Recognition of a C4-type zinc ribbon domain-containing protein by a minibinder

A surface that mixes carboxylates with nonpolar side chains poses a double problem: a partner has to cover the hydrocarbon while leaving nearby charges either solvated or paired. A largely helical site on the C4-type zinc ribbon domain-containing protein from Gemmatimonadota presented this problem to a 77-residue minibinder. Every structure and effect described here was computed, and none was measured.

Target sequence: MHPQLALLLELQDLRTQYRELETEPRAEEVEEEHFNIDISQAKEDLAEKIADLEEALEPPVRRRYRRVAKSMNRVVAPVINGVCYGCFVSIPTAAARDQDPNEELQSCENCGRFIYILR

Starting binder: MTEEEAVEKIMEIVFEEEDEKEMLKRVAKAVKEFAKTSSKEELSQVRFALKTKLQENGLYRIGRLVTRYLLFQILKR

The two are predicted to dock like this:
């Protein structure tokens, strides 16, 4: 897996967790009851880690990330059977390659999201 | 407890306990006990394994709660 794709996948996970803590009160109640989580501290820790990972992106990758993140909640989308699950449009895949397609950092030609190719 | 043993114990609780509240109590206890003696890397490996196994079994809500807790423990290390 391309190292920058790994960072983007981690960023996607952290951004999802942060958004869910802001919008899902029932999940917060369960976490406080069973897991003793300080939600305010968790949100601060998430924001700090998100900023750290954003700074670890290479400049061209960070520029695309910020553009996609500004308009879309999901910055990395899975591709299953040639379909981008960010925009639900069929996209061409790199059929001529002998390597794991995730060894290259690729983007959806339709929506511009980074892609993680699944089979 | 090893990483594999922790994953197996948690998956066993999830499938054994029919009552969601009681299942969550048991899972939280097991995850907290594992986290007490675990490194950041051990927590990351268990989190990845549980995310994969719970998703494969269609247990998305439980998977989110457990892997989110593990994420917060990783962030504190």
């Amino acid at each position: 897996m391309h190292p920058q794709l790994a960072l983007l996948l981690e960023l996607q996970d952290l951004r999802t967790q942060y958004r869910e803590l802001e919008t899902e009160p029932r999940a917060e109640e369960v976490e406080e009851e069973h897991f003793n989580i300080d939600i305010s501290q968790a949100k601060e820790d998430l924001a700090e880690k998100i900023a750290d990972l954003e700074e670890a992106l290479e400049p061209p990758v960070r520029r695309r990330y910020r553009r996609v993140a500004k308009s879309m909640n999901r910055v990395v989308a899975p591709v299953i059977n040639g379909v981008c699950y960010g925009c639900f449009v069929s996209i061409p895949t790199a059929a001529a390659r002998d390597q794991d397609p995730n060894e290259e950092l690729q983007s959806c030609e339709n929506c511009g999201r980074f892609i993680y190719i699944l089979r | 407890m090893t990483e594999e043993e922790a994953v197996e114990k948690i998956m066993e609780i999830v499938f054994e306990e029919e009552d969601e509240k009681e299942m969550l109590k048991r899972v939280a206890k097991a995850v907290k006990e594992f986290a007490k003696t675990s490194s950041k890397e051990e927590l990351s490996q268990v989190r990845f394994a549980l995310k994969t196994k719970l998703q494969e079994n269609g247990l998305y809500r439980i998977g989110r709660l457990v892997t989110r807790y593990l994420l917060f423990q990783i962030l504190k290390r």

The site included the target's acidic D13, E20, E24 and E31 alongside its nonpolar L14, L21, A27, V30, F35, I37, A42 and L46. The starting binder met it mainly through helix 4, with further contacts from helices 2 and 3. Each design was made from, and compared with, the reference, meaning the best design up to that point.

1. With K21->R in binder helix 2, predicted binding was unchanged. The lysine had only grazed target H34, whereas arginine formed a salt bridge with target E33. Meanwhile, the bridge between binder R64 and target E20 disappeared, so one ion pair may simply have been traded for another. The starting binder remained the reference.

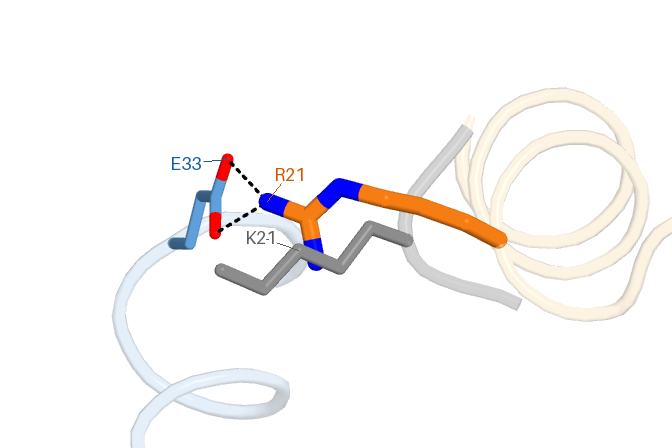
K21->R near target E33, with the old side chain in gray, the new one in orange and the target in blue. Dashes in these pictures mark polar contacts in a single prediction; a bond that most other predictions lack is treated as absent in the text.

2. K51->H, in helix 3, was predicted to be harmless but brought no gain, and was not kept. Lysine had made marginal contact with target D13, and histidine found no lasting partner. Binder R64 again lost its bridge to target E20, which suggested that neither contact contributed much in this setting.

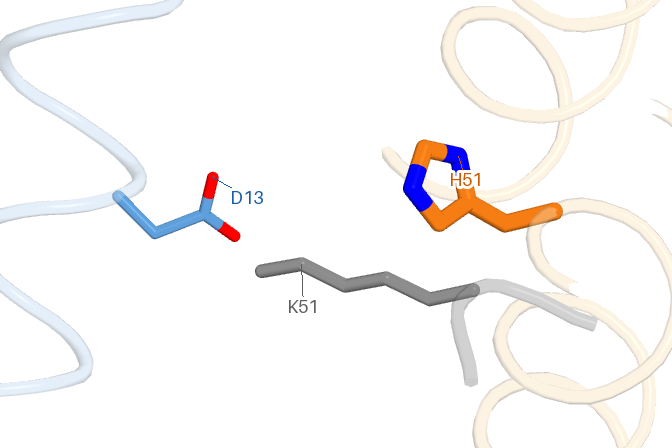
Binder K51->H beside target D13.

3. R61->F, in helix 4, outperformed the reference in silico. Arginine had placed a positive charge close to target R26, while phenylalanine rested against target A27, plausibly exchanging repulsion for nonpolar contact. Elsewhere, binder L65 met target F35 and binder K32 hydrogen-bonded to target N36, although binder R68 lost its hydrogen bond to target Q17. This design became the reference.

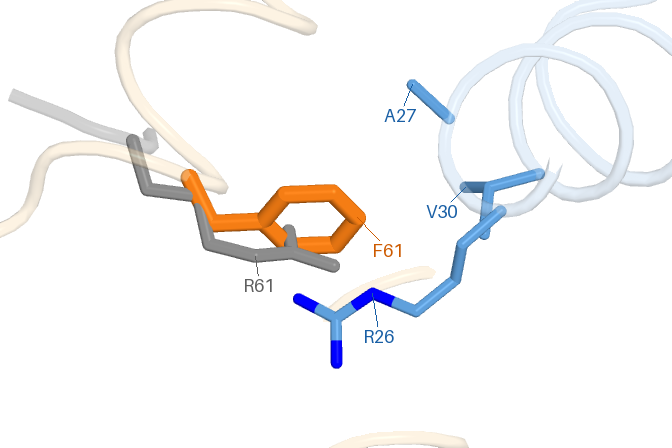
Binder R61->F with target R26, A27 and V30.

4. K25->R, in helix 2, left predicted binding about where it was. Lysine had lain against target H34, and arginine only brushed it. The charge was conserved, and the looser contact apparently cost little. The reference kept its lysine.

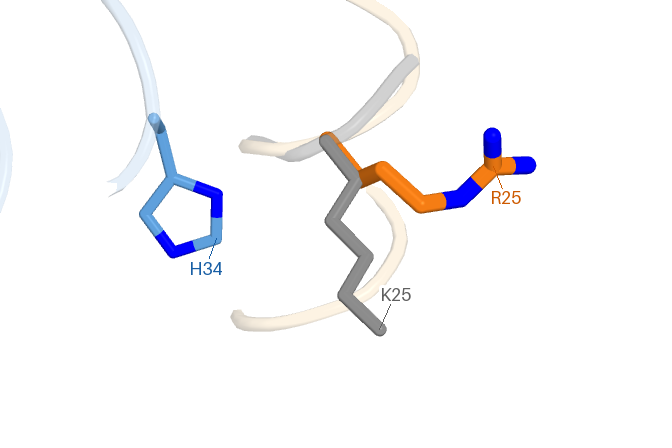
Binder K25->R beside target H34.

5. L24->F, also in helix 2, was predicted to be helpful. Leucine had contacted target V30, and phenylalanine held that contact while extending to target H34. The broader aromatic side chain probably covered these residues, a helical turn apart, more completely. Although binder R64 lost its packing against target E24, the design was adopted as the reference.

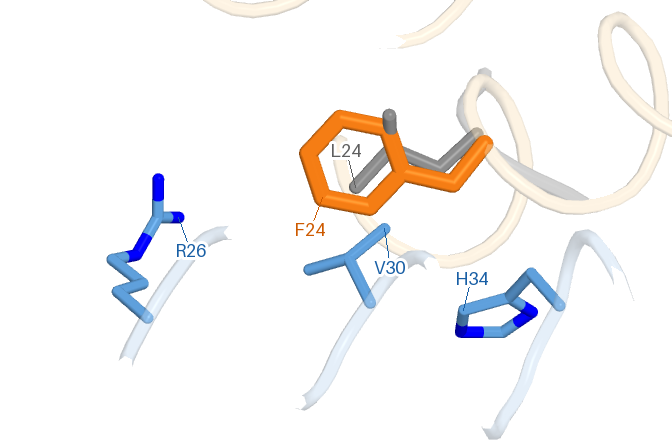
Binder L24->F with target R26, V30 and H34.

6. K21->N made no appreciable difference to predicted binding and was set aside. The short, neutral amide skimmed target H34 just as lysine had, consistent with a peripheral position where length and charge mattered little.

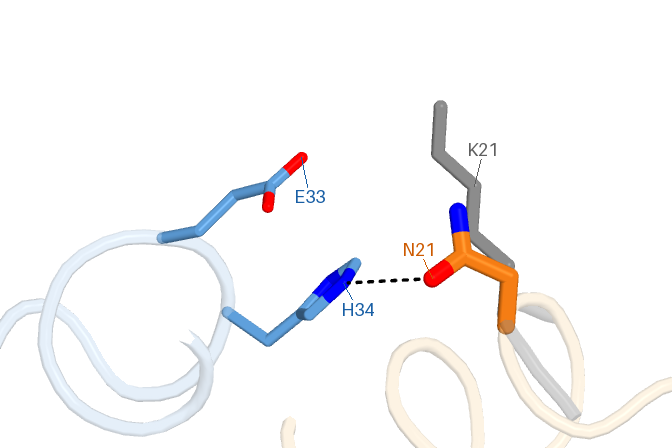
Binder K21->N near target E33 and H34.

7. The design carrying K25->R/F72->L outperformed the reference in silico by a wide margin. At binder position 25, both side chains made only glancing contact with target H34. In helix 4, L72 retained the phenylalanine's contacts with target I37, A42 and L46 but gave up target L21. Binder K40 also ceased to sit near the like charge of target K49, and binder K32 lost contact with target F35. Since K25->R alone had been neutral on an earlier reference, leucine was the likelier cause, perhaps fitting the nonpolar patch more comfortably than a rigid ring. It was not tested alone, however, and both replacements passed into the new reference.

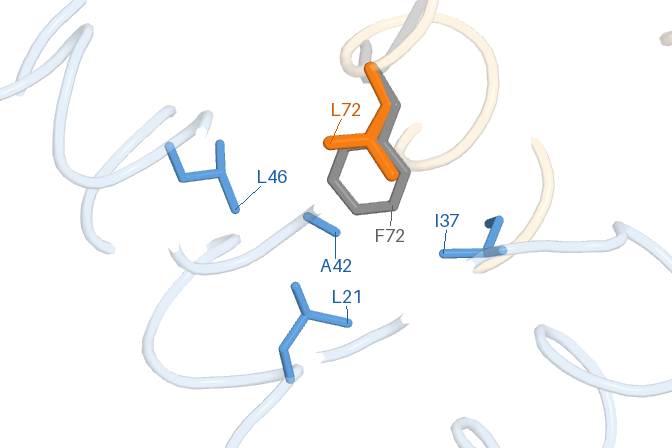
Binder F72->L among target L21, I37, A42 and L46.

8. Predicted binding was unchanged by K32->R in helix 2. Arginine preserved the lysine's hydrogen bond to the backbone of target H34, but exchanged the one to target N36 for contact with target F35, which binder V66 also engaged. These changes seemed to balance, and K32 stayed.

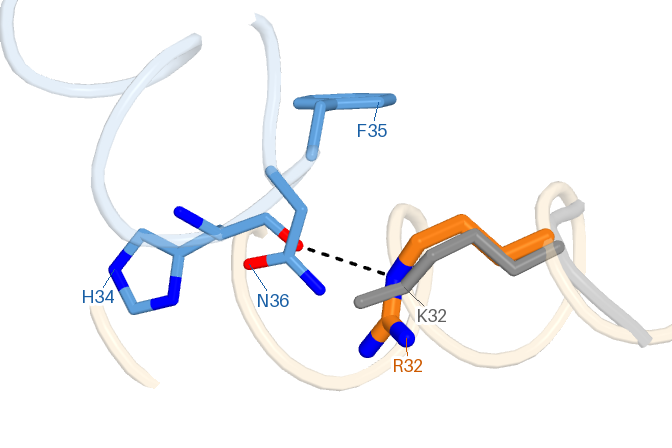
Binder K32->R with target H34, F35 and N36.

9. K21->N, tried on the updated reference, was predicted to be neutral. This time asparagine hydrogen-bonded to target H34, which lysine had scarcely reached. A bond at the edge of an interface competes with water, which may explain the lack of benefit. The replacement was not retained.

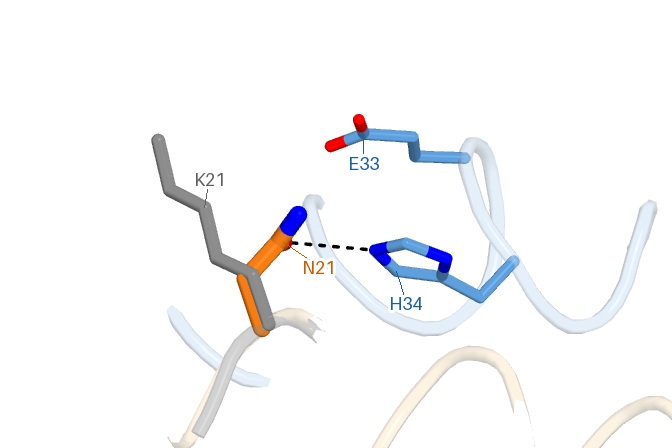
Binder K21->N alongside target E33 and H34.

10. R47->E, in helix 3, was expected to hurt binding. Arginine had formed a salt bridge with target D13, whereas glutamate made no persistent contact with the target. A carboxylate cannot replace a cation opposite aspartate, and the lost pair was the likely cost. R47 was kept.

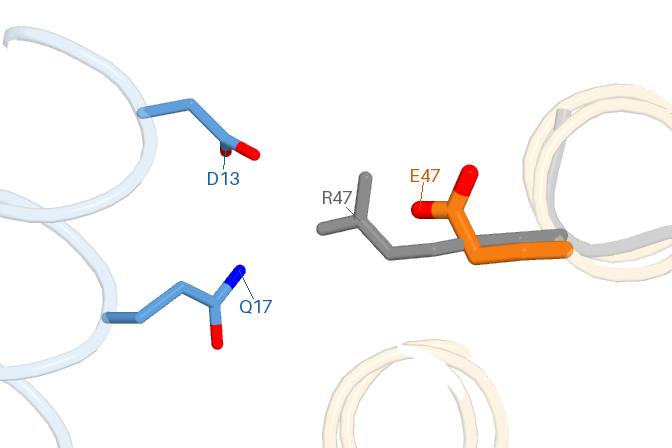
Binder R47->E with target D13 and Q17.

11. V66->I, in helix 4, underperformed in silico and was dropped. Both side chains lay at the fringe of target F35, so the direct contact did not explain the result. Binder A28 lost contact with target H34, and binder K32 lost its hydrogen bonds to the H34 backbone and target N36. Binder K40 also approached target K49 again. The extra methylene may have shifted the neighbouring helices, at a cost that new contacts from binder K21 and F24 did not repay.

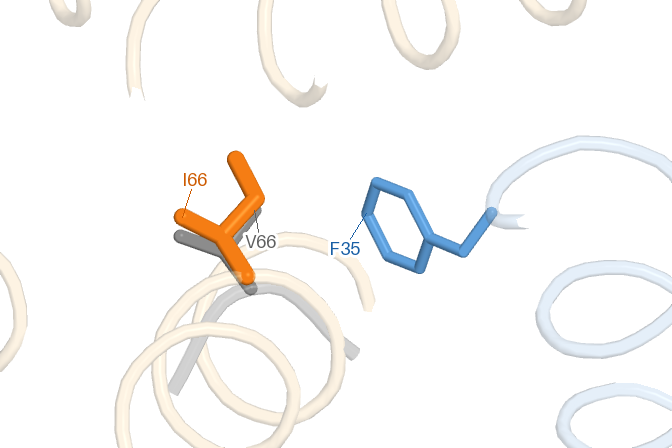
Binder V66->I beside target F35.

12. With F61->L, predicted binding was sharply reduced. In the reference, the ring spanned target R26, A27 and V30, but leucine lay against the acidic target E31 instead. Binder L72 also lost contact with target L46. Taken with the earlier arginine, this suggested that the position needed the breadth of a ring as well as freedom from charge repulsion. F61 remained.

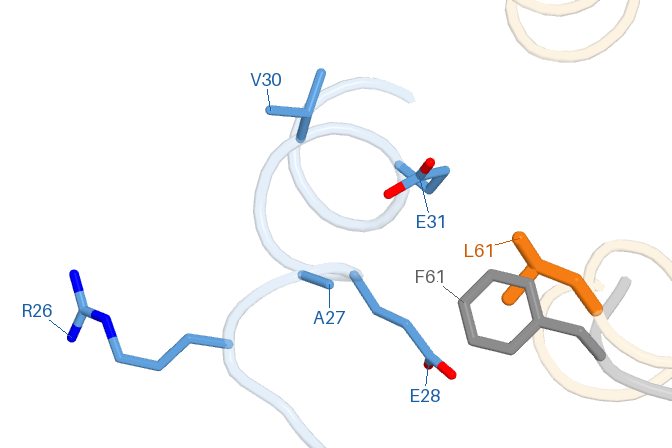
Binder F61->L with target R26, A27, E28, V30 and E31.

13. K21->N/V66->I was predicted to be harmful, and neither replacement was carried forward. Binder N21 went beyond the lysine's light touch to lie against and hydrogen-bond with target H34, while I66 had no stable target partner. The same contacts of binder A28 and K32 vanished as in design 11. The single replacements on this reference pointed to isoleucine as the cause, with asparagine unable to compensate.

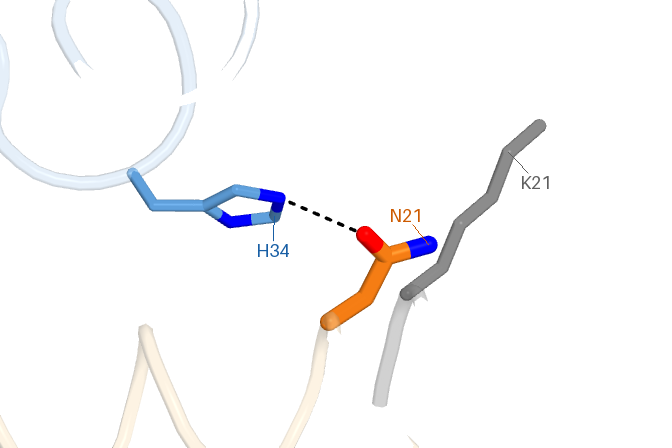
Binder K21->N beside target H34.

14. R68->Q, in helix 4, was expected to hurt binding severely. Arginine had formed salt bridges with target E20, E24 and E31, hydrogen-bonded to target Q17, and lain along Q17 and target L21. Glutamine kept only the L21 contact. Shorter and uncharged, it presumably left the acidic cluster poorly compensated, and a new bridge from binder K51 to target D13 did not make up the loss. The reference stood.

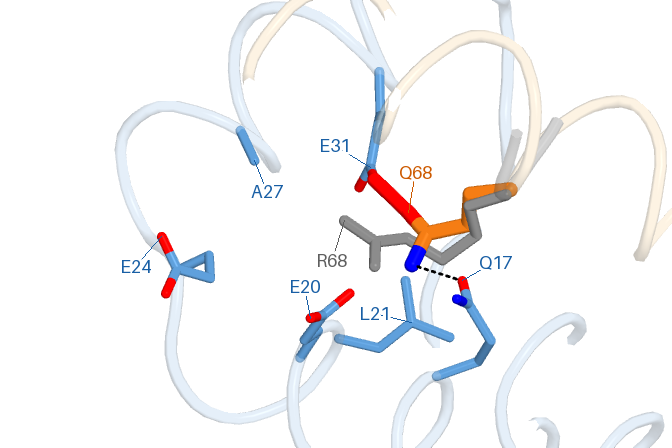
Binder R68->Q among target Q17, E20, L21, E24, A27 and E31.

15. F24->L/R68->E greatly underperformed in silico and was discarded. Binder L24 kept the contact with target V30 but no longer reached target H34. Binder E68 still touched target L21, but lost the arginine's polar bonds and brought a negative charge against target E31. New bridges from binder K51 to target D13 and from binder R64 to target E31 did not rescue the design. Designs 5 and 14 suggested that both replacements contributed, though their shares could not be separated.

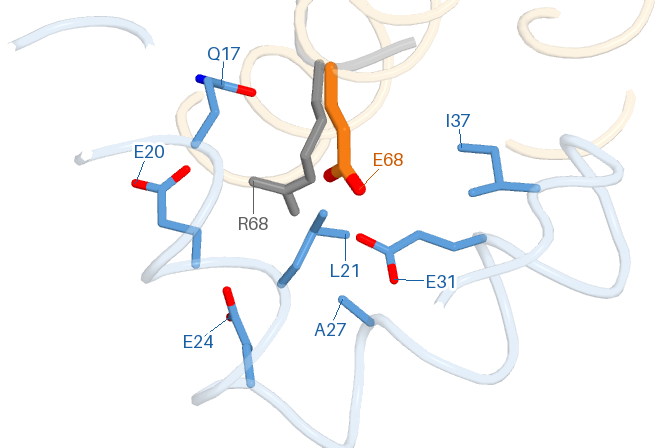
Binder R68->E among target Q17, E20, L21, E24, A27, E31 and I37.

16. V27->I, in helix 2, reduced predicted binding, and valine was retained. Either residue made only faint contact with target F35, leaving no local explanation. Binder F61 lost target V30 and binder L65 lost target F35, although binder K32 gained contact with that ring. The added bulk may have disturbed the seating of helix 4.

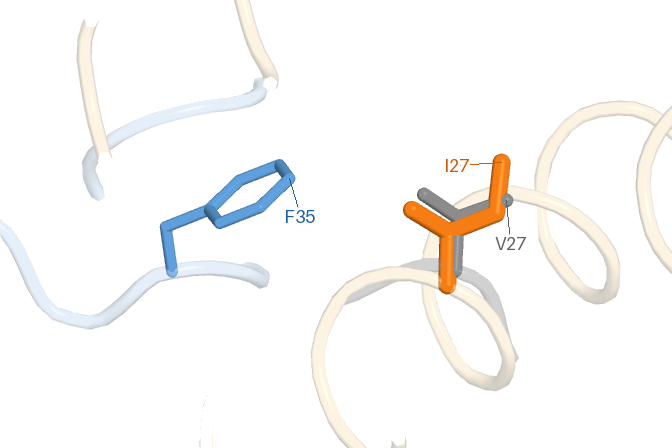
Binder V27->I beside target F35.

17. L72->M was predicted to be very harmful. Methionine maintained the leucine's contacts with target A42 and L46, but met the acidic target D45 in place of the nonpolar I37. Binder L75 also lost contact with target L46. Together with design 7, this suggested that compact, branched leucine matched the patch better than either a flexible thioether or a larger ring. L72 was kept.

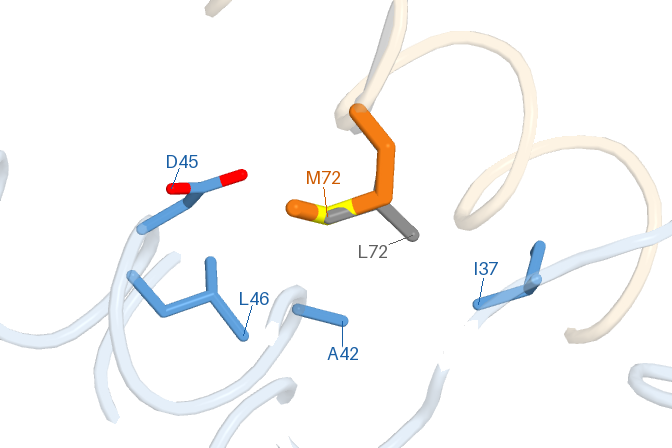
Binder L72->M among target I37, A42, D45 and L46.

The best design overall was design 7, which carried L24->F/K25->R/R61->F/F72->L relative to the start. Its predicted binding was greatly improved, and its interface was modelled with confidence.

Final binder: MTEEEAVEKIMEIVFEEEDEKEMFRRVAKAVKEFAKTSSKEELSQVRFALKTKLQENGLYFIGRLVTRYLLLQILKR

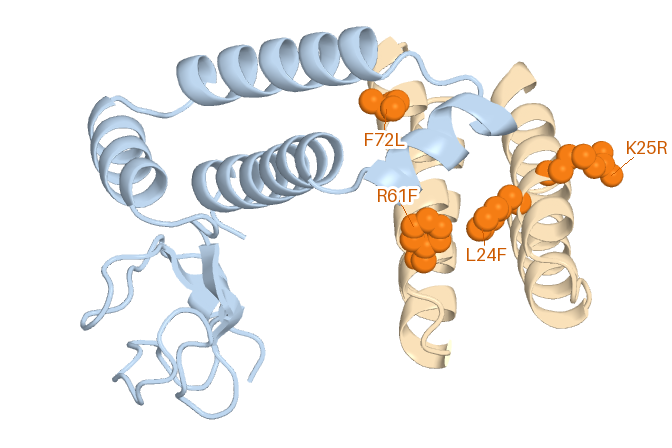
The whole final complex, with the target in pale blue, the binder in pale orange and the side chains that differ from the start as orange spheres.

The predictions favored a binder that paired the target's acids with arginine and fitted its nonpolar patches by shape. Binder R68 served the cluster of target E20, E24 and E31, and binder R47 paired with target D13. Phenylalanine was preferred at binder position 61, over target R26, A27 and V30, and at position 24, over target V30 and H34. Leucine appeared best at position 72, against target I37, A42 and L46. Binder A28, L65, Y69, L71 and L75 supplied further packing but were never varied, while positions 21, 25, 32 and 51 tolerated the polar replacements tried. The predictions disfavored removing the positive charge at binder position 68 or reversing it at 47, placing arginine or leucine at 61, using methionine at 72, and enlarging the valines at 27 and 66, even though those valines hardly touched the target.